# Designing a minibinder for Campylobacter jejuni ATP synthase subunit delta

Our target is the delta subunit of ATP synthase from Campylobacter jejuni. The site is a largely helical surface, with a hydrophobic middle and charged edges.

Here is the target: MENIIARRYAKAIASRADINDFYQNLCILNSAFVLPKFKNIIESNEIKKERKMEFLDSFFDIKNSSFQNFLRLLIENSRLECIPQIVKELERQKAFKENIFVGIVYSKEKLSQENLKDLEVKLNKKFDANIKLNNKISQDDSVKIELEELGYELSFSMKALQNKLNEYILKII

And here is the starting binder, 71 residues long: SEKILKRLLKAASFFAKDEEEAIKFALELFKKIPEVRDEFGKNNPEAKKYAGKDEGVEEIYKKLKKIYKKQ

Backbone model:
């Protein structure tokens, strides 16, 4: 559930023209999260929200009022500890814009390279991306396509012959 | 210019109980934040000659201590 909250913050940042400045500033703070003293300050209930804001603001020389307002929002909602996950989500969205994603196809029998490429072509059109599929063997009779970074999962049960499996999958996508 | 070290020391001093704690935390921040080291290197070209060495860490420590005493 914390991942859902971080994704909402990341989605809001992703629509901004100054997203690169937000990302760079968040990376600075994220690098400090490995330090126990920094983490203790961020997570303390005894430190007033205004003092936390002053502390965080001291890391930056150039004032970005929009980023400052974002930090205030995180502080007010007690979401500063979400910063590492927000950074991860922004990095995932950057990979999406570069159009390279890895997915997994689970099937009972190994799919041919031709079938895998046909699936990749269909998925690339659906998501406007460059998807690479890895085939893994499953004991289930169902076929499952999992694109974790795109939040996509499709599962179906097939009774068709092996040589027609690709046809059925492409009709359902 | 040592502007970035002054900024780190200001941040590290907010909740530090004494000089030792403030300087130690500032040094940890310097070691862990790549953007800080990059900014320092751009403003202090001589620092490149001891980057990643114990001798370089000691030089940063001495600079932080000097800055702390001026405050």
């Amino acid at each position: 559930m914390e991942n859902i909250i971080a994704r909402r913050y990341a989605k809001a940042i992703a629509s901004r023209a100054d997203i690169n400045d937000f990302y760079q500033n968040l990376c600075i703070l994220n690098s400090a999260f490995v330090l126990p003293k920094f983490k203790n300050i961020i997570e303390s209930n005894e430190i007033k929200k205004e003092r936390k804001m002053e502390f965080l603001d001291s890391f930056f020389d150039i004032k970005n009022s929009s980023f400052q307002n974002f930090l205030r929002l995180l502080i007010e909602n007690s979401r500063l500890e979400c910063i590492p996950q927000i950074v991860k989500e922004l990095e995932r969205q950057k990979a999406f814009k570069e159009n390279i994603f890895v997915g997994i196809v689970y099937s009972k029998e190994k799919l041919s390279q031709e079938n895998l490429k046909d699936l990749e072509v269909k998925l690339n059109k659906k998501f406007d991306a460059n998807i690479k599929l890895n085939n893994k063997i499953s004991q289930d009779d169902s076929v499952k396509i999992e694109l974790e970074e795109l939040g996509y999962e499709l599962s179906f049960s097939m009774k068709a012959l092996q040589n027609k499996l690709n046809e059925y999958i492409l009709k359902i996508i | 210019s040592e502007k970035i070290l002054k900024r780190l020391l200001k941040a590290a001093s907010f909740f530090a109980k004494d000089e030792e704690e403030a300087i130690k935390f500032a040094l940890e921040l310097f070691k862990k934040i790549p953007e800080v080291r990059d900014e320092f290197g751009k403003n202090n070209p001589e620092a490149k000659k001891y980057a990643g060495k114990d001798e370089g860490v000691e030089e940063i420590y001495k600079k932080l201590k000097k800055i702390y005493k001026k405050q």

Target residues L35, F38, I41, I47, F55 and F59 form the hydrophobic patch, which the binder covers with A11, F14, F15, F25 and L29. At the edges, binder E21 pairs with target K37, and binder K3 and R7 with target D61.

Every structure and binding change we discuss is computed by a prediction model, with nothing measured at the bench. Each step edits the best design so far, which we call the reference.

## Step 1: E21A and F25L

We begin with E21A and F25L, which are predicted to weaken binding greatly. In the reference, binder E21 forms a salt bridge with target K37, while F25, on the binder's second helix, lies against target L35, K37, F38 and F55. The variant cannot be placed reliably. Losing the charge, the broad ring or both could be responsible.

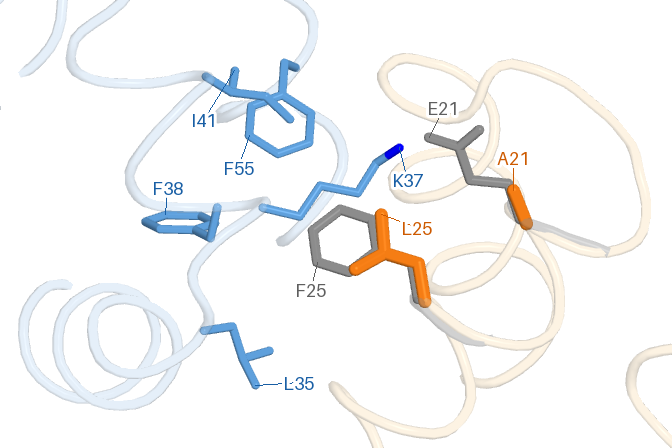
F25L and E21A overlaid on the reference pose, with old side chains gray, new ones orange, and target L35, K37, F38, I41 and F55 blue. Here and below, any dashes link polar atoms that lie close in one sampled model; the text counts only contacts that most of the models share.

## Step 2: F14P and E28R

With F14P and E28R, predicted binding is much weaker. Binder F14 normally touches target R51, E54 and F55, and binder E28 touches target L35. We have no trustworthy new geometry, but proline may distort the binder's first helix, and arginine may repel target K37.

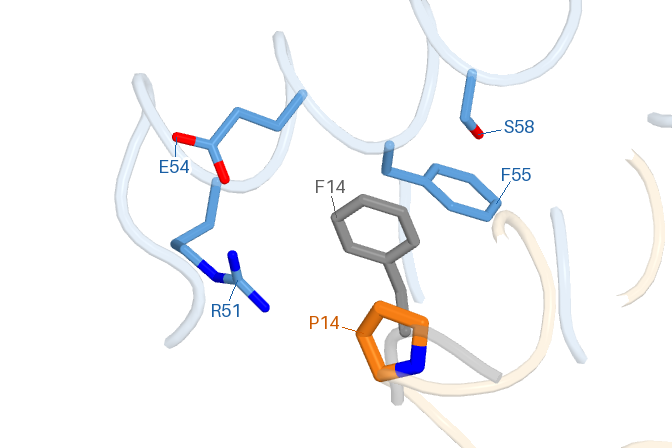
F14P overlaid on the reference pose, beside target R51, E54, F55 and S58.

## Step 3: A11F, F15M and L29F

A11F, F15M and L29F are predicted to destabilize the complex severely. In the reference, binder A11 and L29 both meet target F59, while binder F15 reaches from a loop to target I41, I47, R51 and F55. Two added rings could crowd target F59, although the variant's placement is too uncertain to tell.

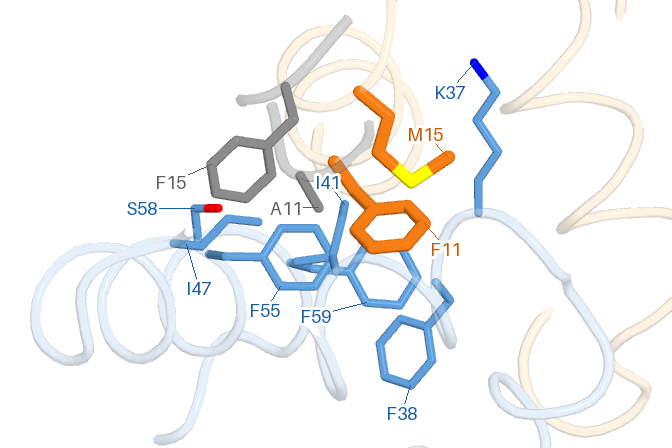
F15M and A11F with target residues including I41, I47, F55 and F59.

## Step 4: K32A

K32A is predicted to improve binding. The lysine, on the binder's second helix, touches target V34 and L35; alanine keeps only L35. Perhaps it helps to remove a flexible, charged side chain from beside these hydrophobic residues. We carry K32A forward in the new reference.

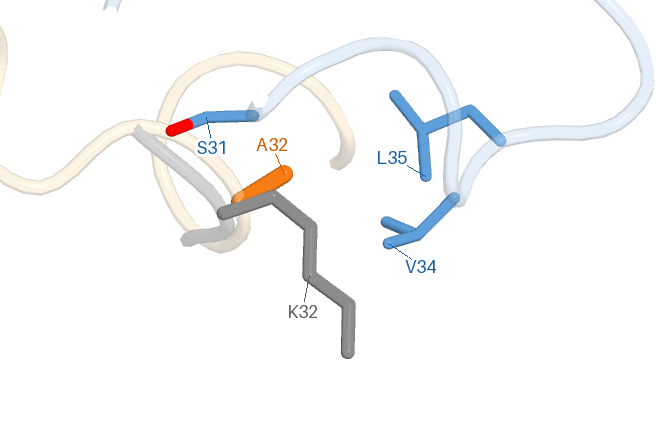
K32A beside target S31, V34 and L35.

## Step 5: F15Y and A32R

For F15Y with A32R, the predicted effect is strongly negative. Tyrosine keeps target I41, I47 and F55, loses R51 and gains a backbone hydrogen bond with target K37. Arginine touches target V34 and L35, as lysine did. Both edits bring polar groups to hydrophobic surfaces, so either might carry the cost.

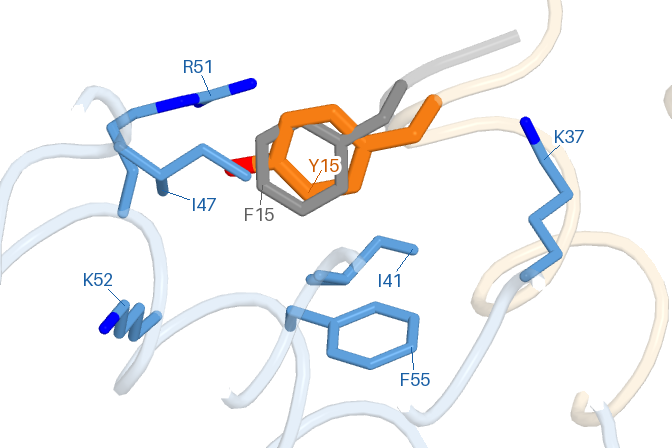
F15Y among target K37, I41, I47, R51, K52 and F55.

## Step 6: A11P, F14I and K24E

A11P, F14I and K24E leave predicted binding about the same. Where alanine meets only target F59, proline also reaches F55 and S58. Isoleucine stops packing against target R51 but keeps the backbone hydrogen bond to it, and binder E24 just grazes target K37. Gains and losses may cancel, and the reference stands.

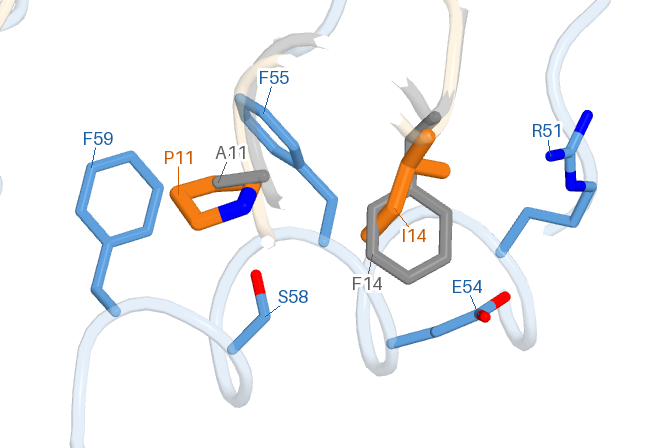
F14I and A11P facing target R51, E54, F55, S58 and F59.

## Step 7: F25Y, L29F and E35D

F25Y, L29F and E35D are predicted to impair binding substantially. Binder F25 contacts target L35, K37, F38, I41 and F55, but tyrosine retains only K37, and binder E21 loses its salt bridge to that lysine. The other edited positions keep their partners. This suggests that the hydroxyl suits the patch poorly, though F25Y is not tested alone.

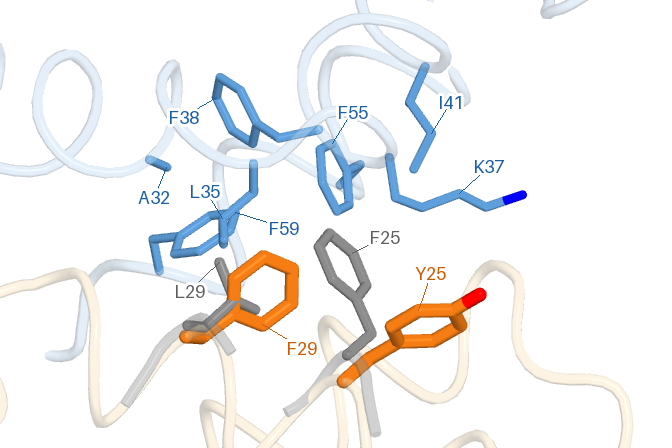
F25Y and L29F with target residues including L35, K37, F38, F55 and F59.

## Step 8: F14Y, E28D and I33V

With F14Y, E28D and I33V, predicted binding is weaker. Tyrosine adds a hydrogen bond to target E54, aspartate still touches target L35, and valine trades target F59 for target A32. Lost packing against F59 might matter. Notice that an extra hydrogen bond does not guarantee a better design.

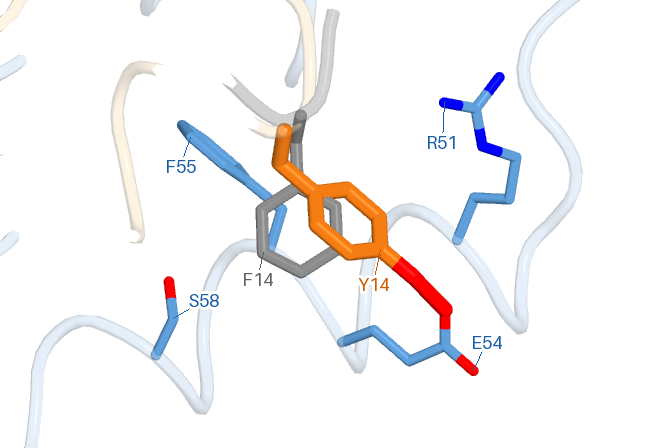
F14Y beside target R51, E54, F55 and S58.

## Step 9: A11P and G41Y

A11P and G41Y are predicted to strengthen binding. Proline again extends contact from target F59 to F55 and S58, and target D61 now pairs with binder R7 and K10 in place of K3. Binder position 41, in the third helix, has no lasting target contact before or after.

Proline's compact ring plausibly fills space against the patch, but step 6 includes it without a net gain, so we cannot credit it alone. Both edits enter the reference.

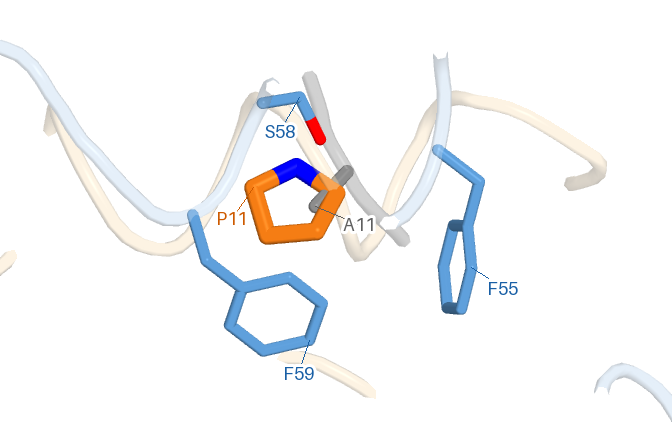
A11P against target F55, S58 and F59.

## Step 10: E2D

For E2D, the predicted effect is neutral. Neither acidic side chain, near the binder's amino terminus, engages the target consistently, so we have little reason to expect a change.

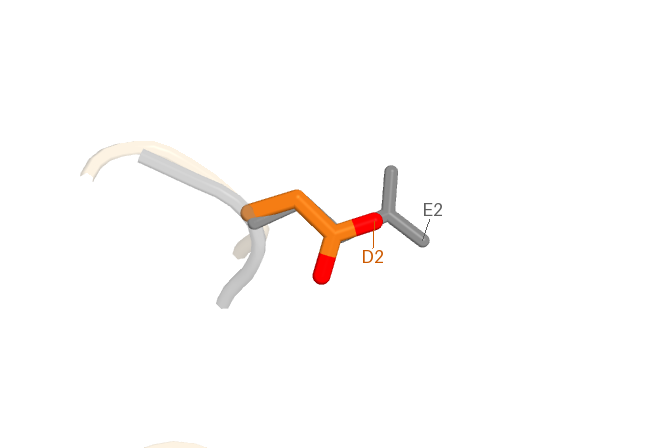
E2D, with no target residue near enough to draw.

## Step 11: K10R and F14I

K10R and F14I make little difference to predicted binding. Arginine preserves the salt bridge with target D61 and adds a hydrogen bond to the backbone of target S58, while binder R7 loses its own bridge to D61. Isoleucine keeps packing against target E54 and F55. This looks like an even exchange, and we keep neither edit.

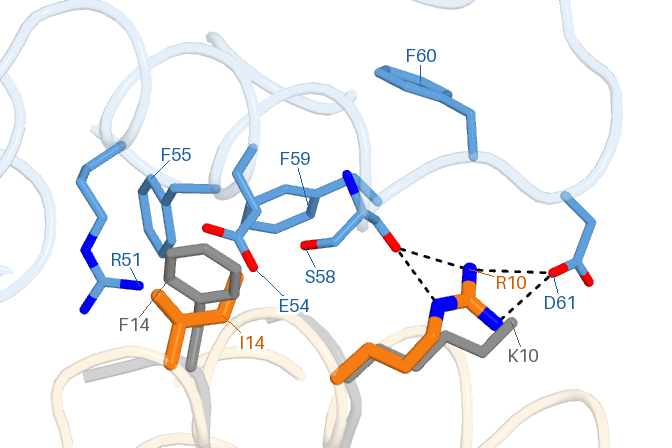
F14I and K10R with target residues including R51, E54, F55, S58 and D61.

## Step 12: F15L and E21Y

After F15L and E21Y, predicted binding is essentially unchanged. Leucine retains only target I41, but binder F14 picks up target I41 and I47. Tyrosine touches target K37 without a salt bridge, and binder E28 supplies one instead. Neighbours appear to compensate for both losses, and the reference stays.

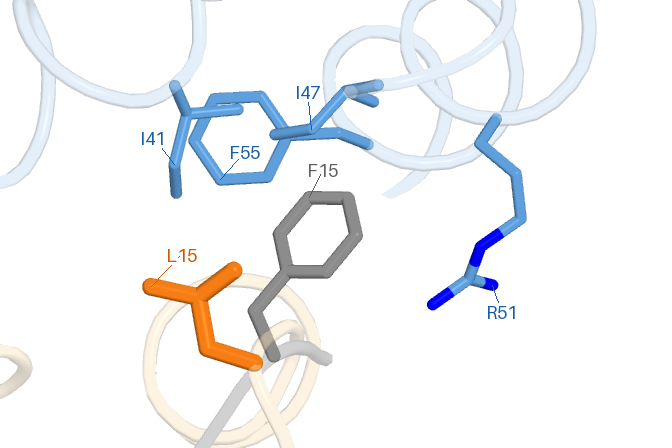
F15L with target I41, I47, R51 and F55.

## Step 13: P11D and E21K

P11D and E21K are predicted to weaken binding sharply. No dependable arrangement emerges, so we reason from the reference. Aspartate would put a charge against target F55 and F59, where proline sits, and lysine would turn attraction to target K37 into repulsion.

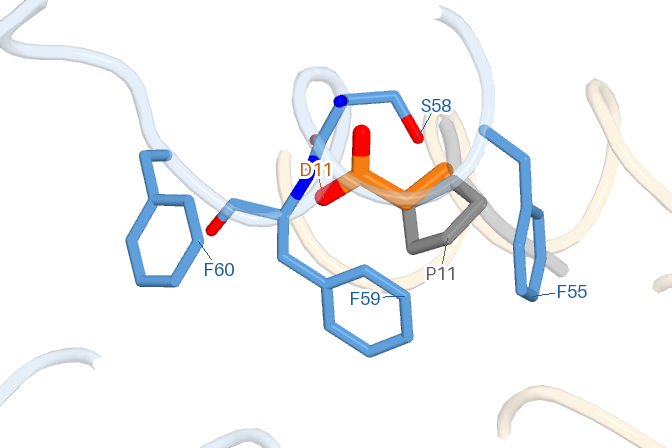
P11D overlaid on the reference pose, near target F55, S58, F59 and F60.

## Step 14: K70N

K70N leaves predicted binding where it is. This position in the binder's fifth helix makes no persistent target contact with either side chain, and the reference is unchanged.

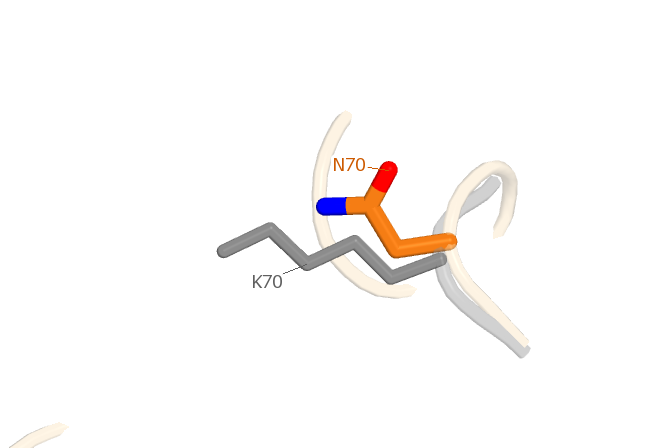
K70N, with no target residue within drawing distance.

## Step 15: K10N and E28Q

The predicted effect of K10N with E28Q is negligible. Asparagine gives up the salt bridge to target D61 and rests against target S58, while glutamine keeps the contact with target L35. Neither original charge seems essential, but the edits are not retained.

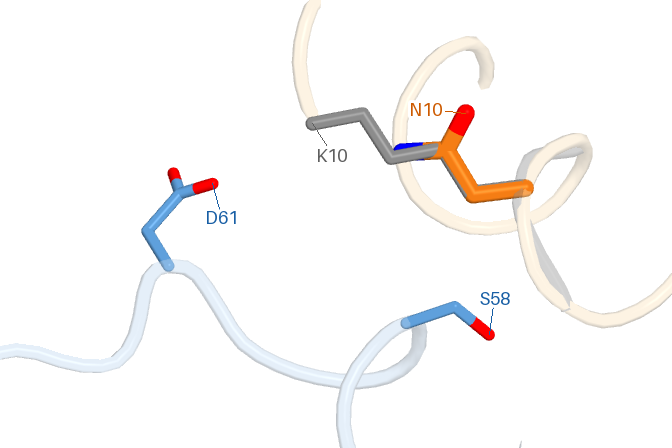
K10N beside target S58 and D61.

## Step 16: F14I, V36A and K70N

F14I, V36A and K70N are predicted to stabilize the complex. Isoleucine keeps target E54 and F55, and exchanges packing against target R51 for a backbone hydrogen bond. Binder positions 36 and 70 have no sustained target contact before or after.

K70N alone is neutral, as are the earlier combinations containing F14I. That hints at V36A or a joint effect, but the contacts do not explain the gain. All three edits are kept.

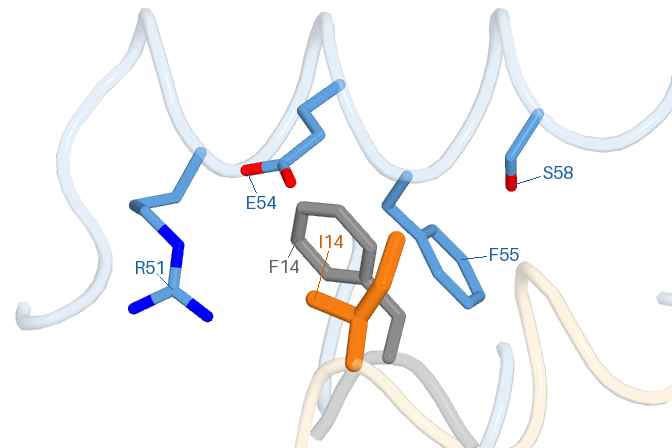
F14I beside target R51, E54, F55 and S58.

## The design with A11P, F14I, K32A, V36A, G41Y and K70N

This last reference is our best design. Its interface is modelled with confidence, and its predicted binding is far stronger than that of the starting binder.

Here is its sequence: SEKILKRLLKPASIFAKDEEEAIKFALELFKAIPEARDEFYKNNPEAKKYAGKDEGVEEIYKKLKKIYKNQ

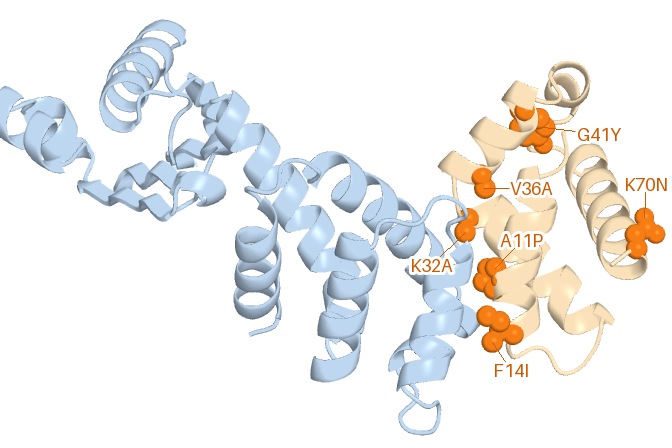
The whole final complex, with the target pale blue, the binder pale orange and side chains that differ from the start as orange spheres.

## What this target wants

So what do the predictions favor? First, hydrophobic cover for the central patch. Binder F25 lies against target F38, I41 and F55, binder F15 against target I41, I47 and F55, and binder L29 against target L35 and F59. Binder position 11 suits a compact, nonpolar residue such as proline. Position 14 accepts isoleucine or phenylalanine, and position 15 tolerates leucine in the one combination tried.

At the edges, they favor alanine over lysine at binder position 32, our only gain traced to a single edit. The best design pairs binder R7 and K10 with target D61, although the charge at position 10 appears dispensable.

The warnings come from combined edits, so they are tentative. On the binder, the predictions disfavor tyrosine at 15 or 25, phenylalanine at 11 or 29, aspartate at 11, proline at 14, and a positive charge facing target K37.